User: The target is a bacterial DUF302 domain-containing protein.

Target sequence: MNYYFSTTLKNSSFEDVKEKVTEALKQEGFGVLTNIDVKATLKKKIDVDFRPYEILGACNPHFAHKALLAEDKIGIMLPCNVIVEEVKNGDIIVSAVDPIASMGAVENNSLEDIAKEVQQKLKRVIDSL

Starting nanobody: QLQLVESGGGLVQPGGSLRLSCEASGSISSSHEMAWYRQAPGKQRELVAWIDGSGDPNYADSVKGRFTISRDNAKNTVYLQMNSLRPEDTAIYYCAAVEFIPGDFDFHWGKGTPVTVSS

Predicted starting complex, target first:
């Protein structure tokens, strides 16, 4: 029972992986609309050190529009988040939400095909890294 | 600047077929999502079909099984094969390219090609 797809990249820098993820997302039709630099935010706001950790809000305009027409509250689950993090040994981990899992609480069959299409695309993004 | 030019529209009888073409002035790459929209008189522009850089096609429910979108990046061209046309398919058809930029989408639109489905 996983709510995400994930892969580990060795011998890569955090910034290089962010660029690689962004390009892979574009090839599947996703633009990055939001970006949260968690390390910088925690240092700035509460003066704590945290590992490089970035949340990317990925969106395809056509799938987002169809989802919003099918379920007016679905914006609570959007955009699709992808995270990039550096762990202690220097490895970079990239994880993308599984929209089937995240939308499982939404009882609306009209979203099923959309969620499956987005799931397949996000899995391909992770697998291409 | 990416410019898109549609062609292939015209007058056709119900049940007929048309193939629309959209030629781009610059390279369309695997990073561009390409789409066809249409707009009938007095109605909002609506999405008809789109195809991402990986070549995965998607369709509006109203055209599934009748229309096929495809792309040929070597020719900088996107196609819409429209079969079993109905009077309600009458519209101006627009090609669009989606360029992804940080924090936004930039849409490039063609001028449109008219399609009339009538006896």
């Amino acid at each position: 029972m996983n709510y995400y797809f994930s892969t580990t990249l060795k011998n890569s820098s955090f910034e290089d992986v962010k660029e690689k993820v962004t390009e892979a997302l574009k090839q599947e039709g996703f633009g990055v609309l939001t970006n949260i630099d968690v390390k910088a935010t925690l240092k700035k706001k509460i003066d704590v050190d945290f590992r490089p950790y970035e949340i990317l809000g990925a969106c395809n305009p056509h799938f987002a529009h169809k989802a919003l027409l099918a379920e007016d509250k679905i914006g609570i689950m959007l955009p699709c988040n992808v995270i990039v993090e550096e762990v202690k040994n220097g490895d970079i981990i990239v994880s993308a939400v599984d929209p089937i899992a995240s939308m499982g609480a939404v009882e609306n069959n009209s979203l099923e095909d959309i969620a499956k299409e987005v799931q397949q695309k996000l899995k391909r993004v992770i697998d291409s890294l | 600047q990416l410019q898109l030019v549609e062609s292939g529209g015209g007058l056709v009888q119900p049940g007929g077929s048309l193939r629309l073409s959209c030629e781009a002035s610059g390279s369309i790459s695997s990073s561009h999502e390409m789409a066809w929209y249409r707009q009938a008189p007095g109605k909002q522009r609506e999405l008809v079909a789109w195809i991402d850089g990986s070549g995965d096609p998607n369709y509006a429910d109203s055209v599934k099984g009748r229309f096929t979108i495809s792309r040929d990046n070597a020719k900088n061209t996107v196609y819409l094969q429209m079969n079993s046309l109905r009077p309600e398919d009458t519209a101006i058809y627009y090609c669009a390219a989606v360029e992804f930029i940080p924090g936004d989408f930039d849409f490039h639109w063609g001028k449109g090609t008219p399609v009339t489905v009538s006896s």

Model: All structures and binding effects here come from computational predictions of the complex, not from measurements.

User: Numbering each chain sequentially, what do the nanobody mutations Asn58→Tyr, Asp104→Tyr and Phe107→Thr do?

Model: Asn58 rests on target Phe63, Asp104 grazes Val32 and Leu33, and Phe107 covers Pro61. The combination is computed to be unfavorable. The variant cannot be placed reliably, so contacts offer no explanation.

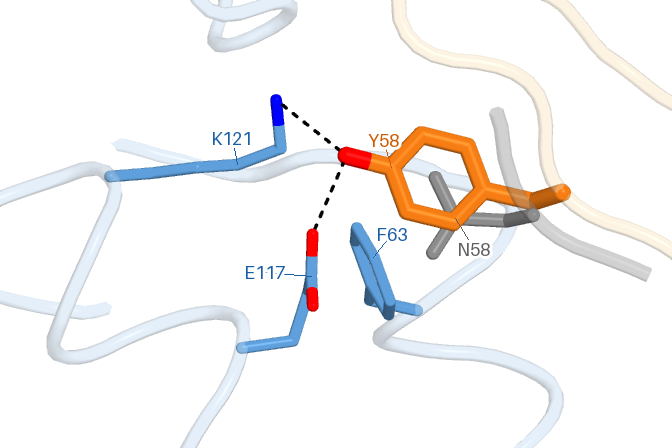
Asn58→Tyr near target Phe63, Glu117 and Lys121, with the old side chain gray, the new orange and target residues blue. Only one of the repeated predictions is pictured each time, with dashes for its possible hydrogen bonds; the description keeps to bonds found in a majority of the models.

User: What about Ser31→Gly, Glu33→Asp and Gly103→Ser?

Model: Ser31 hydrogen-bonds to target Glu23, Glu33 to Asn60 and His62, and Gly103 to the Val32 backbone. The modelled interaction gets weaker, with no trustworthy pose to show why.

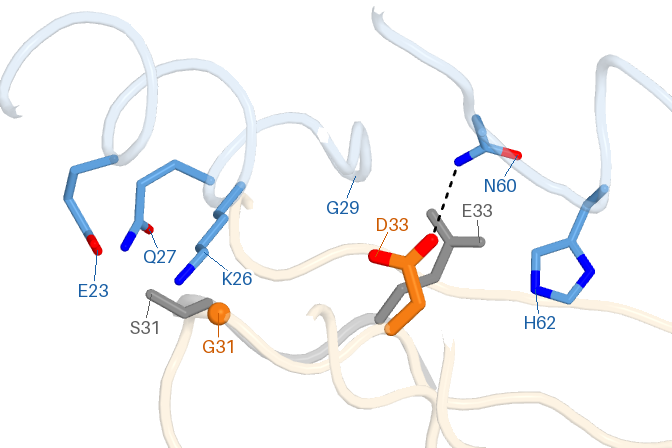
Glu33→Asp and Ser31→Gly near target Glu23, Asn60 and His62.

User: And Ser54→Gly, Asp56→Glu and Phe105→Ser?

Model: Ser54 shares a backbone hydrogen bond with target Gln27, Asp56 forms salt bridges with Lys121 and Arg124, and Phe105 lies against Leu33, Cys59 and Pro61. This set is predicted to be deleterious. Its pose is uncertain, though losing a large hydrophobic side chain may contribute.

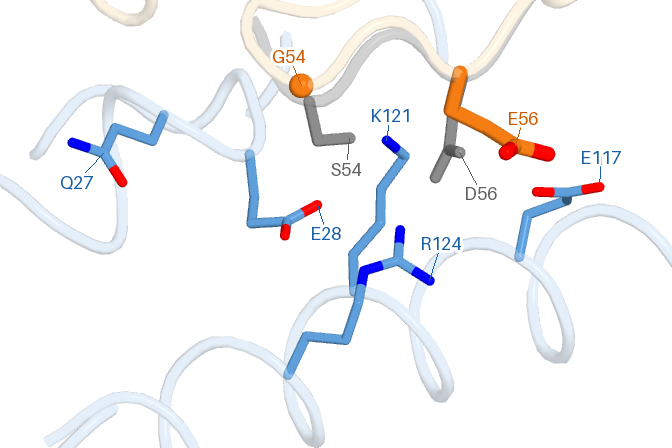
Asp56→Glu and Ser54→Gly, overlaid on the parent pose, near target Gln27, Lys121 and Arg124.

User: Does Ala35→Ser matter?

Model: Ala35 only brushes target His62, and the mutation is predicted to be neutral. Serine is equally peripheral, so the starting design remains the parent sequence.

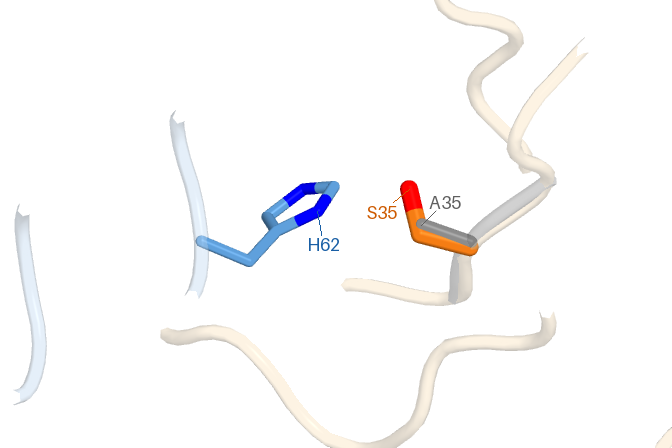
Ala35→Ser beside target His62.

User: How about Glu33→Ile, Phe100→Leu and Ile101→Leu?

Model: Glu33 bonds to target Asn60 and His62, Phe100 covers Lys26 and Gly29 through Gly31, and Ile101 skims Val32. The modelled interaction gets stronger, making this the parent sequence. Ile33 nestles against target Gly29, Pro61 and His62, Leu100 loses Phe30, and Leu101 stays marginal. Nonpolar packing may suit position 33 better than a charge that must shed water, but no mutation is isolated.

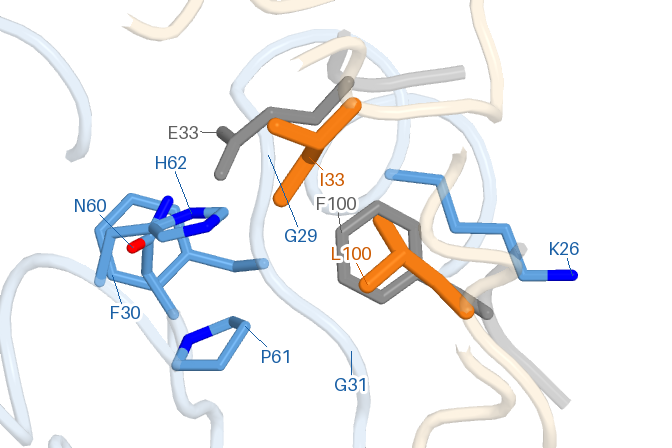
Phe100→Leu and Glu33→Ile near target Gly29, Pro61 and His62.

User: What of Ser54→Thr, Pro102→Trp and Phe107→Ile?

Model: Ser54 bonds to target Gln27, Pro102 grazes Val32, and Phe107 touches Pro61. Predicted binding is about unchanged, and the parent sequence stays. Trp102 reaches target Thr22, Val32 and Asn35, but Thr54 trades its backbone bond for packing and Ile107 has no steady partner. Gains and losses may cancel.

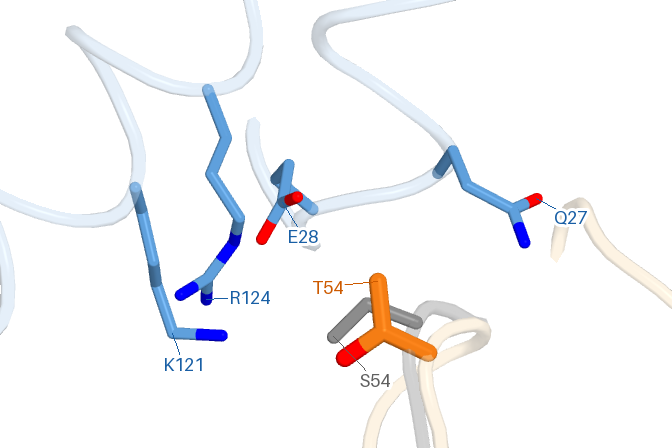
Ser54→Thr near target Gln27 and Glu28.

User: And Trp50→Ser?

Model: Trp50 leans on target His62 and Phe63. The swap is computed to be neutral and is not kept. Serine retains only His62, suggesting the large ring is dispensable.

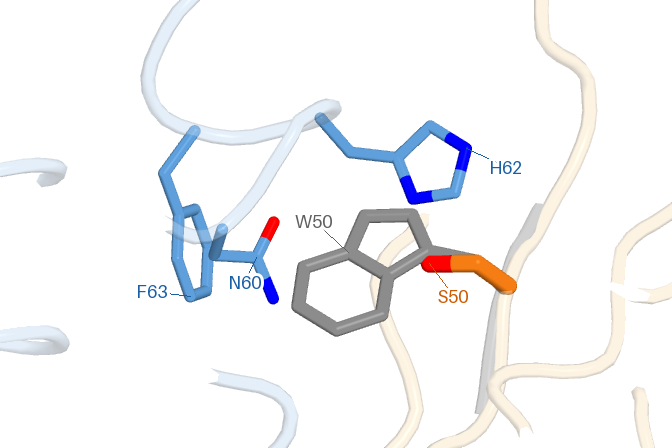
Trp50→Ser near target Asn60, His62 and Phe63.

User: What happens with Ser31→Phe, Ser54→Gly and Gly103→Ala?

Model: Ser31 contacts target Lys26, while Ser54 and Gly103 make backbone bonds to Gln27 and Val32. The variant is computed to be unfavorable. Ala103 keeps its bond, but Phe31 finds no stable contact, and binder residues 53 and 54 both lose their Gln27 bonds, plausibly loosening their loop, CDR2.

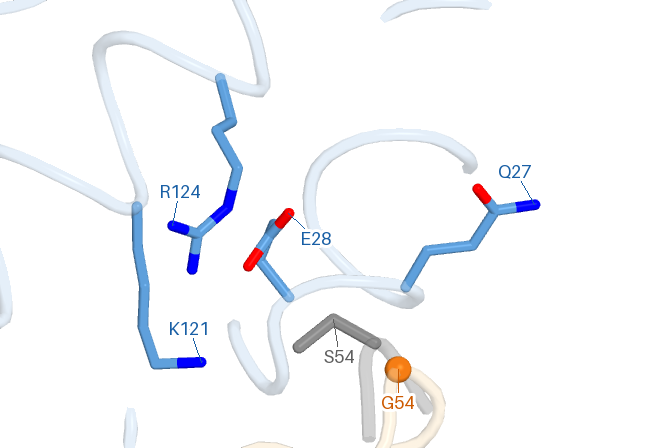
Ser54→Gly near target Gln27 and Glu28.

User: What does Leu100→Phe do alone?

Model: Leu100 sits on target Lys26, Gly29 and Gly31. The reversal is predicted to be beneficial and enters the parent sequence. Phenylalanine adds target Phe30 and Pro61, probably because a flat ring covers more of this glycine-rich surface.

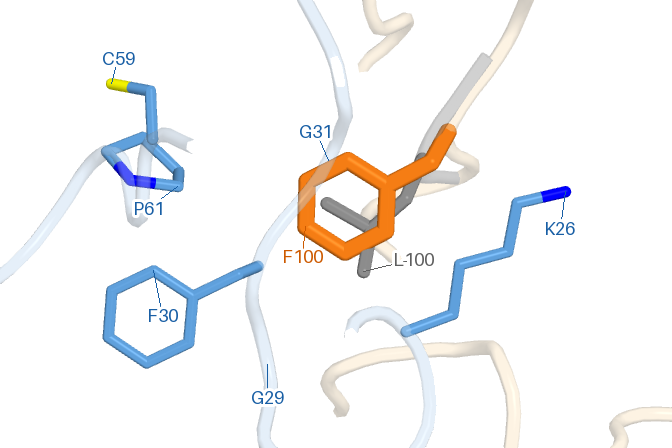
Leu100→Phe near target Lys26, Phe30 and Pro61.

User: How do Ser31→Gly, Asn58→Phe and Phe105→Leu fare?

Model: Ser31 engages target Glu23 and Lys26, Asn58 grazes Phe63 and Glu117, and Phe105 covers Leu33 and Pro61. Together the mutations weaken the modelled interaction. Phe58 gains packing and Leu105 keeps both partners, but the Glu23 hydrogen bond disappears and binder Phe100 slips off Pro61. Those losses may outweigh the gain.

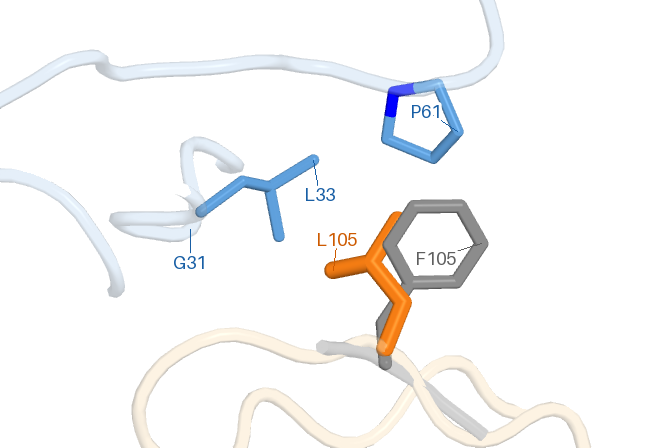
Phe105→Leu near target Gly31, Leu33 and Pro61.

User: And Asp56→Ser, Asn58→Asp and Phe100→Leu?

Model: Asp56 pairs with target Lys121 and Arg124, Asn58 skims Phe63 and Glu117, and Phe100 spans the patch between Lys26 and Pro61. This variant is predicted to be strongly deleterious. Both salt bridges vanish, Leu100 misses Pro61, and binder Gly53 loses its Gln27 bond. Asp58 pairs with target Lys66 but approaches negatively charged Glu117. Poorer charge matching is one likely cause.

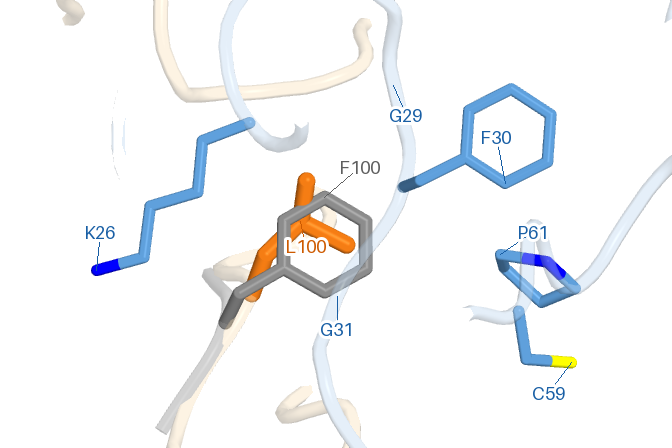
Phe100→Leu near target Lys26, Phe30 and Pro61.

User: What about Ser54→Gly by itself?

Model: Ser54 holds target Gln27 backbone to backbone. Replacing it is computed to be unfavorable. That bond and the one from neighboring Gly53 both go, suggesting that extra flexibility unsettles the loop.

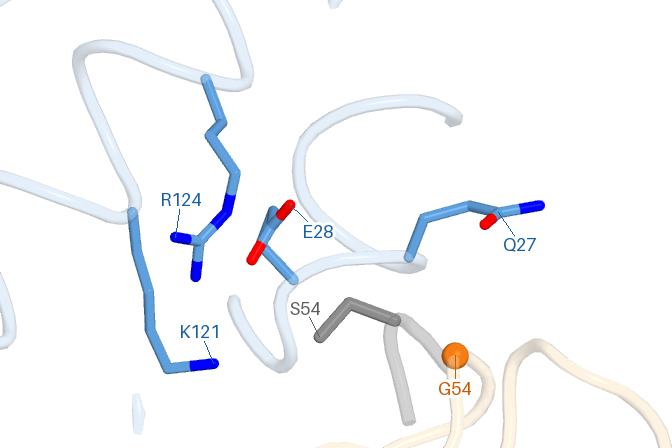
Ser54→Gly near target Gln27, Glu28 and Lys121.

User: And Asp52→Pro?

Model: Asp52 pairs with target Lys121 but presses against like-charged Glu28. The predicted effect is neutral, leaving the parent sequence unchanged. Proline still touches Glu28, and relief from repulsion may offset the lost salt bridge.

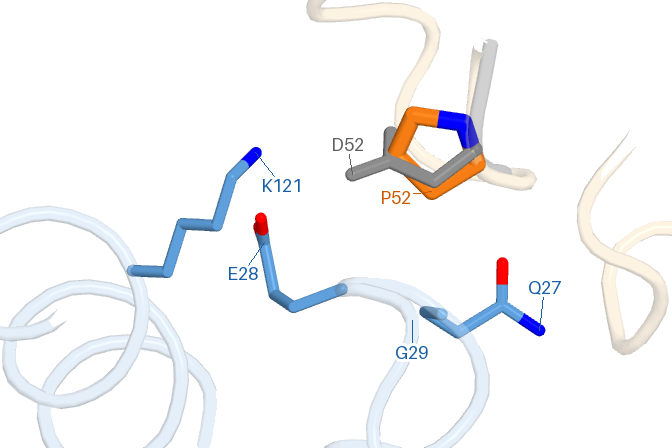
Asp52→Pro near target Glu28 and Lys121.

User: What if Ser29→Asp, Asp52→Pro and Phe100→Leu are combined?

Model: Ser29 has no steady partner, Asp52 meets target Glu28 and Lys121, and Phe100 covers the patch around Gly29. The modelled interaction holds level, and nothing is carried forward. Asp29 remains unengaged, Pro52 touches Glu28, and Leu100 gives up Phe30 and Pro61. The contacts do not clearly explain why leucine is tolerated here.

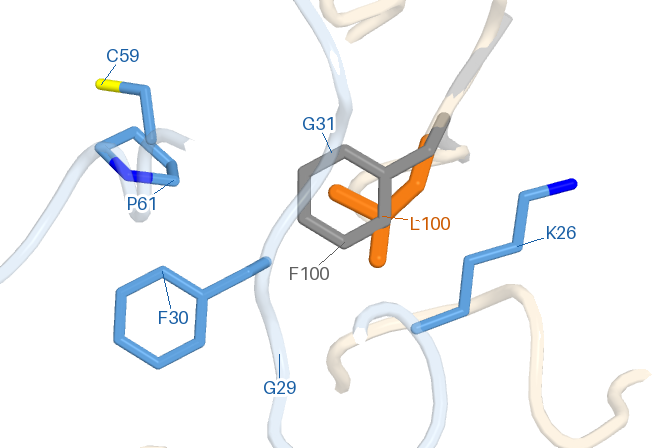
Phe100→Leu near target Gly29, Phe30 and Pro61.

User: And Asp52→Pro, Gly53→Tyr and Phe100→Leu?

Model: Gly53 bonds to the backbone of target Gln27, while Asp52 and Phe100 start as just described. This combination is computed to be favorable and becomes the parent sequence. Tyr53 keeps the bond and also lies against Gln27, Pro52 touches Glu28, and Leu100 again covers less. Binder Ser54 adds a bond to Gln27, Trp50 reaches Lys121, and Ser30 takes over Glu23 from Ser31. Comparison with the previous variant points to tyrosine's added packing, although position 29 also differs.

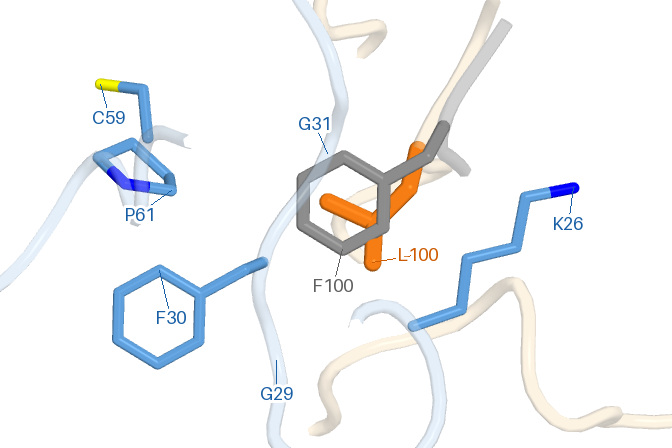
Phe100→Leu near target Lys26, Gly29 and Gly31.

User: Which design is best overall?

Model: That last variant, carrying Glu33→Ile, Asp52→Pro, Gly53→Tyr, Phe100→Leu and Ile101→Leu. Its predicted binding is far better than the starting design's, with moderate confidence in the interface.

Final sequence: QLQLVESGGGLVQPGGSLRLSCEASGSISSSHIMAWYRQAPGKQRELVAWIPYSGDPNYADSVKGRFTISRDNAKNTVYLQMNSLRPEDTAIYYCAAVELLPGDFDFHWGKGTPVTVSS

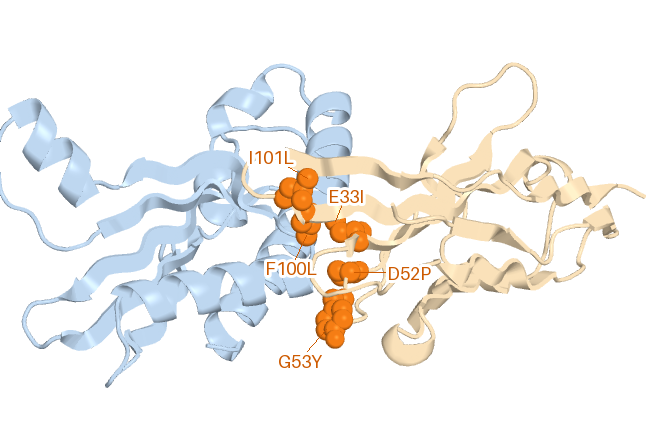
The final complex, target pale blue and binder pale orange, with side chains that differ from the start as orange spheres.

User: What does this target want from a binder?

Model: The predictions favor hydrophobic side chains at binder positions 33, 100 and 105, covering target Gly29, Gly31, Leu33 and Pro61. At 100, phenylalanine is preferred when compared alone, although the best design has leucine. Binder Tyr37, Leu47 and Trp50 surround target His62, with serine tolerated at 50.

They also favor backbone hydrogen bonds from binder Tyr53 and Ser54 to target Gln27 and from Gly103 to Val32, plus an aspartate at 56 facing Lys121 and Arg124.

The clearest thing to avoid is glycine at 54. Replacing Ser31, Asp56, Asn58, Gly103 or Phe105 also accompanies weaker predicted binding, but these appear only in combinations, so their individual costs remain uncertain.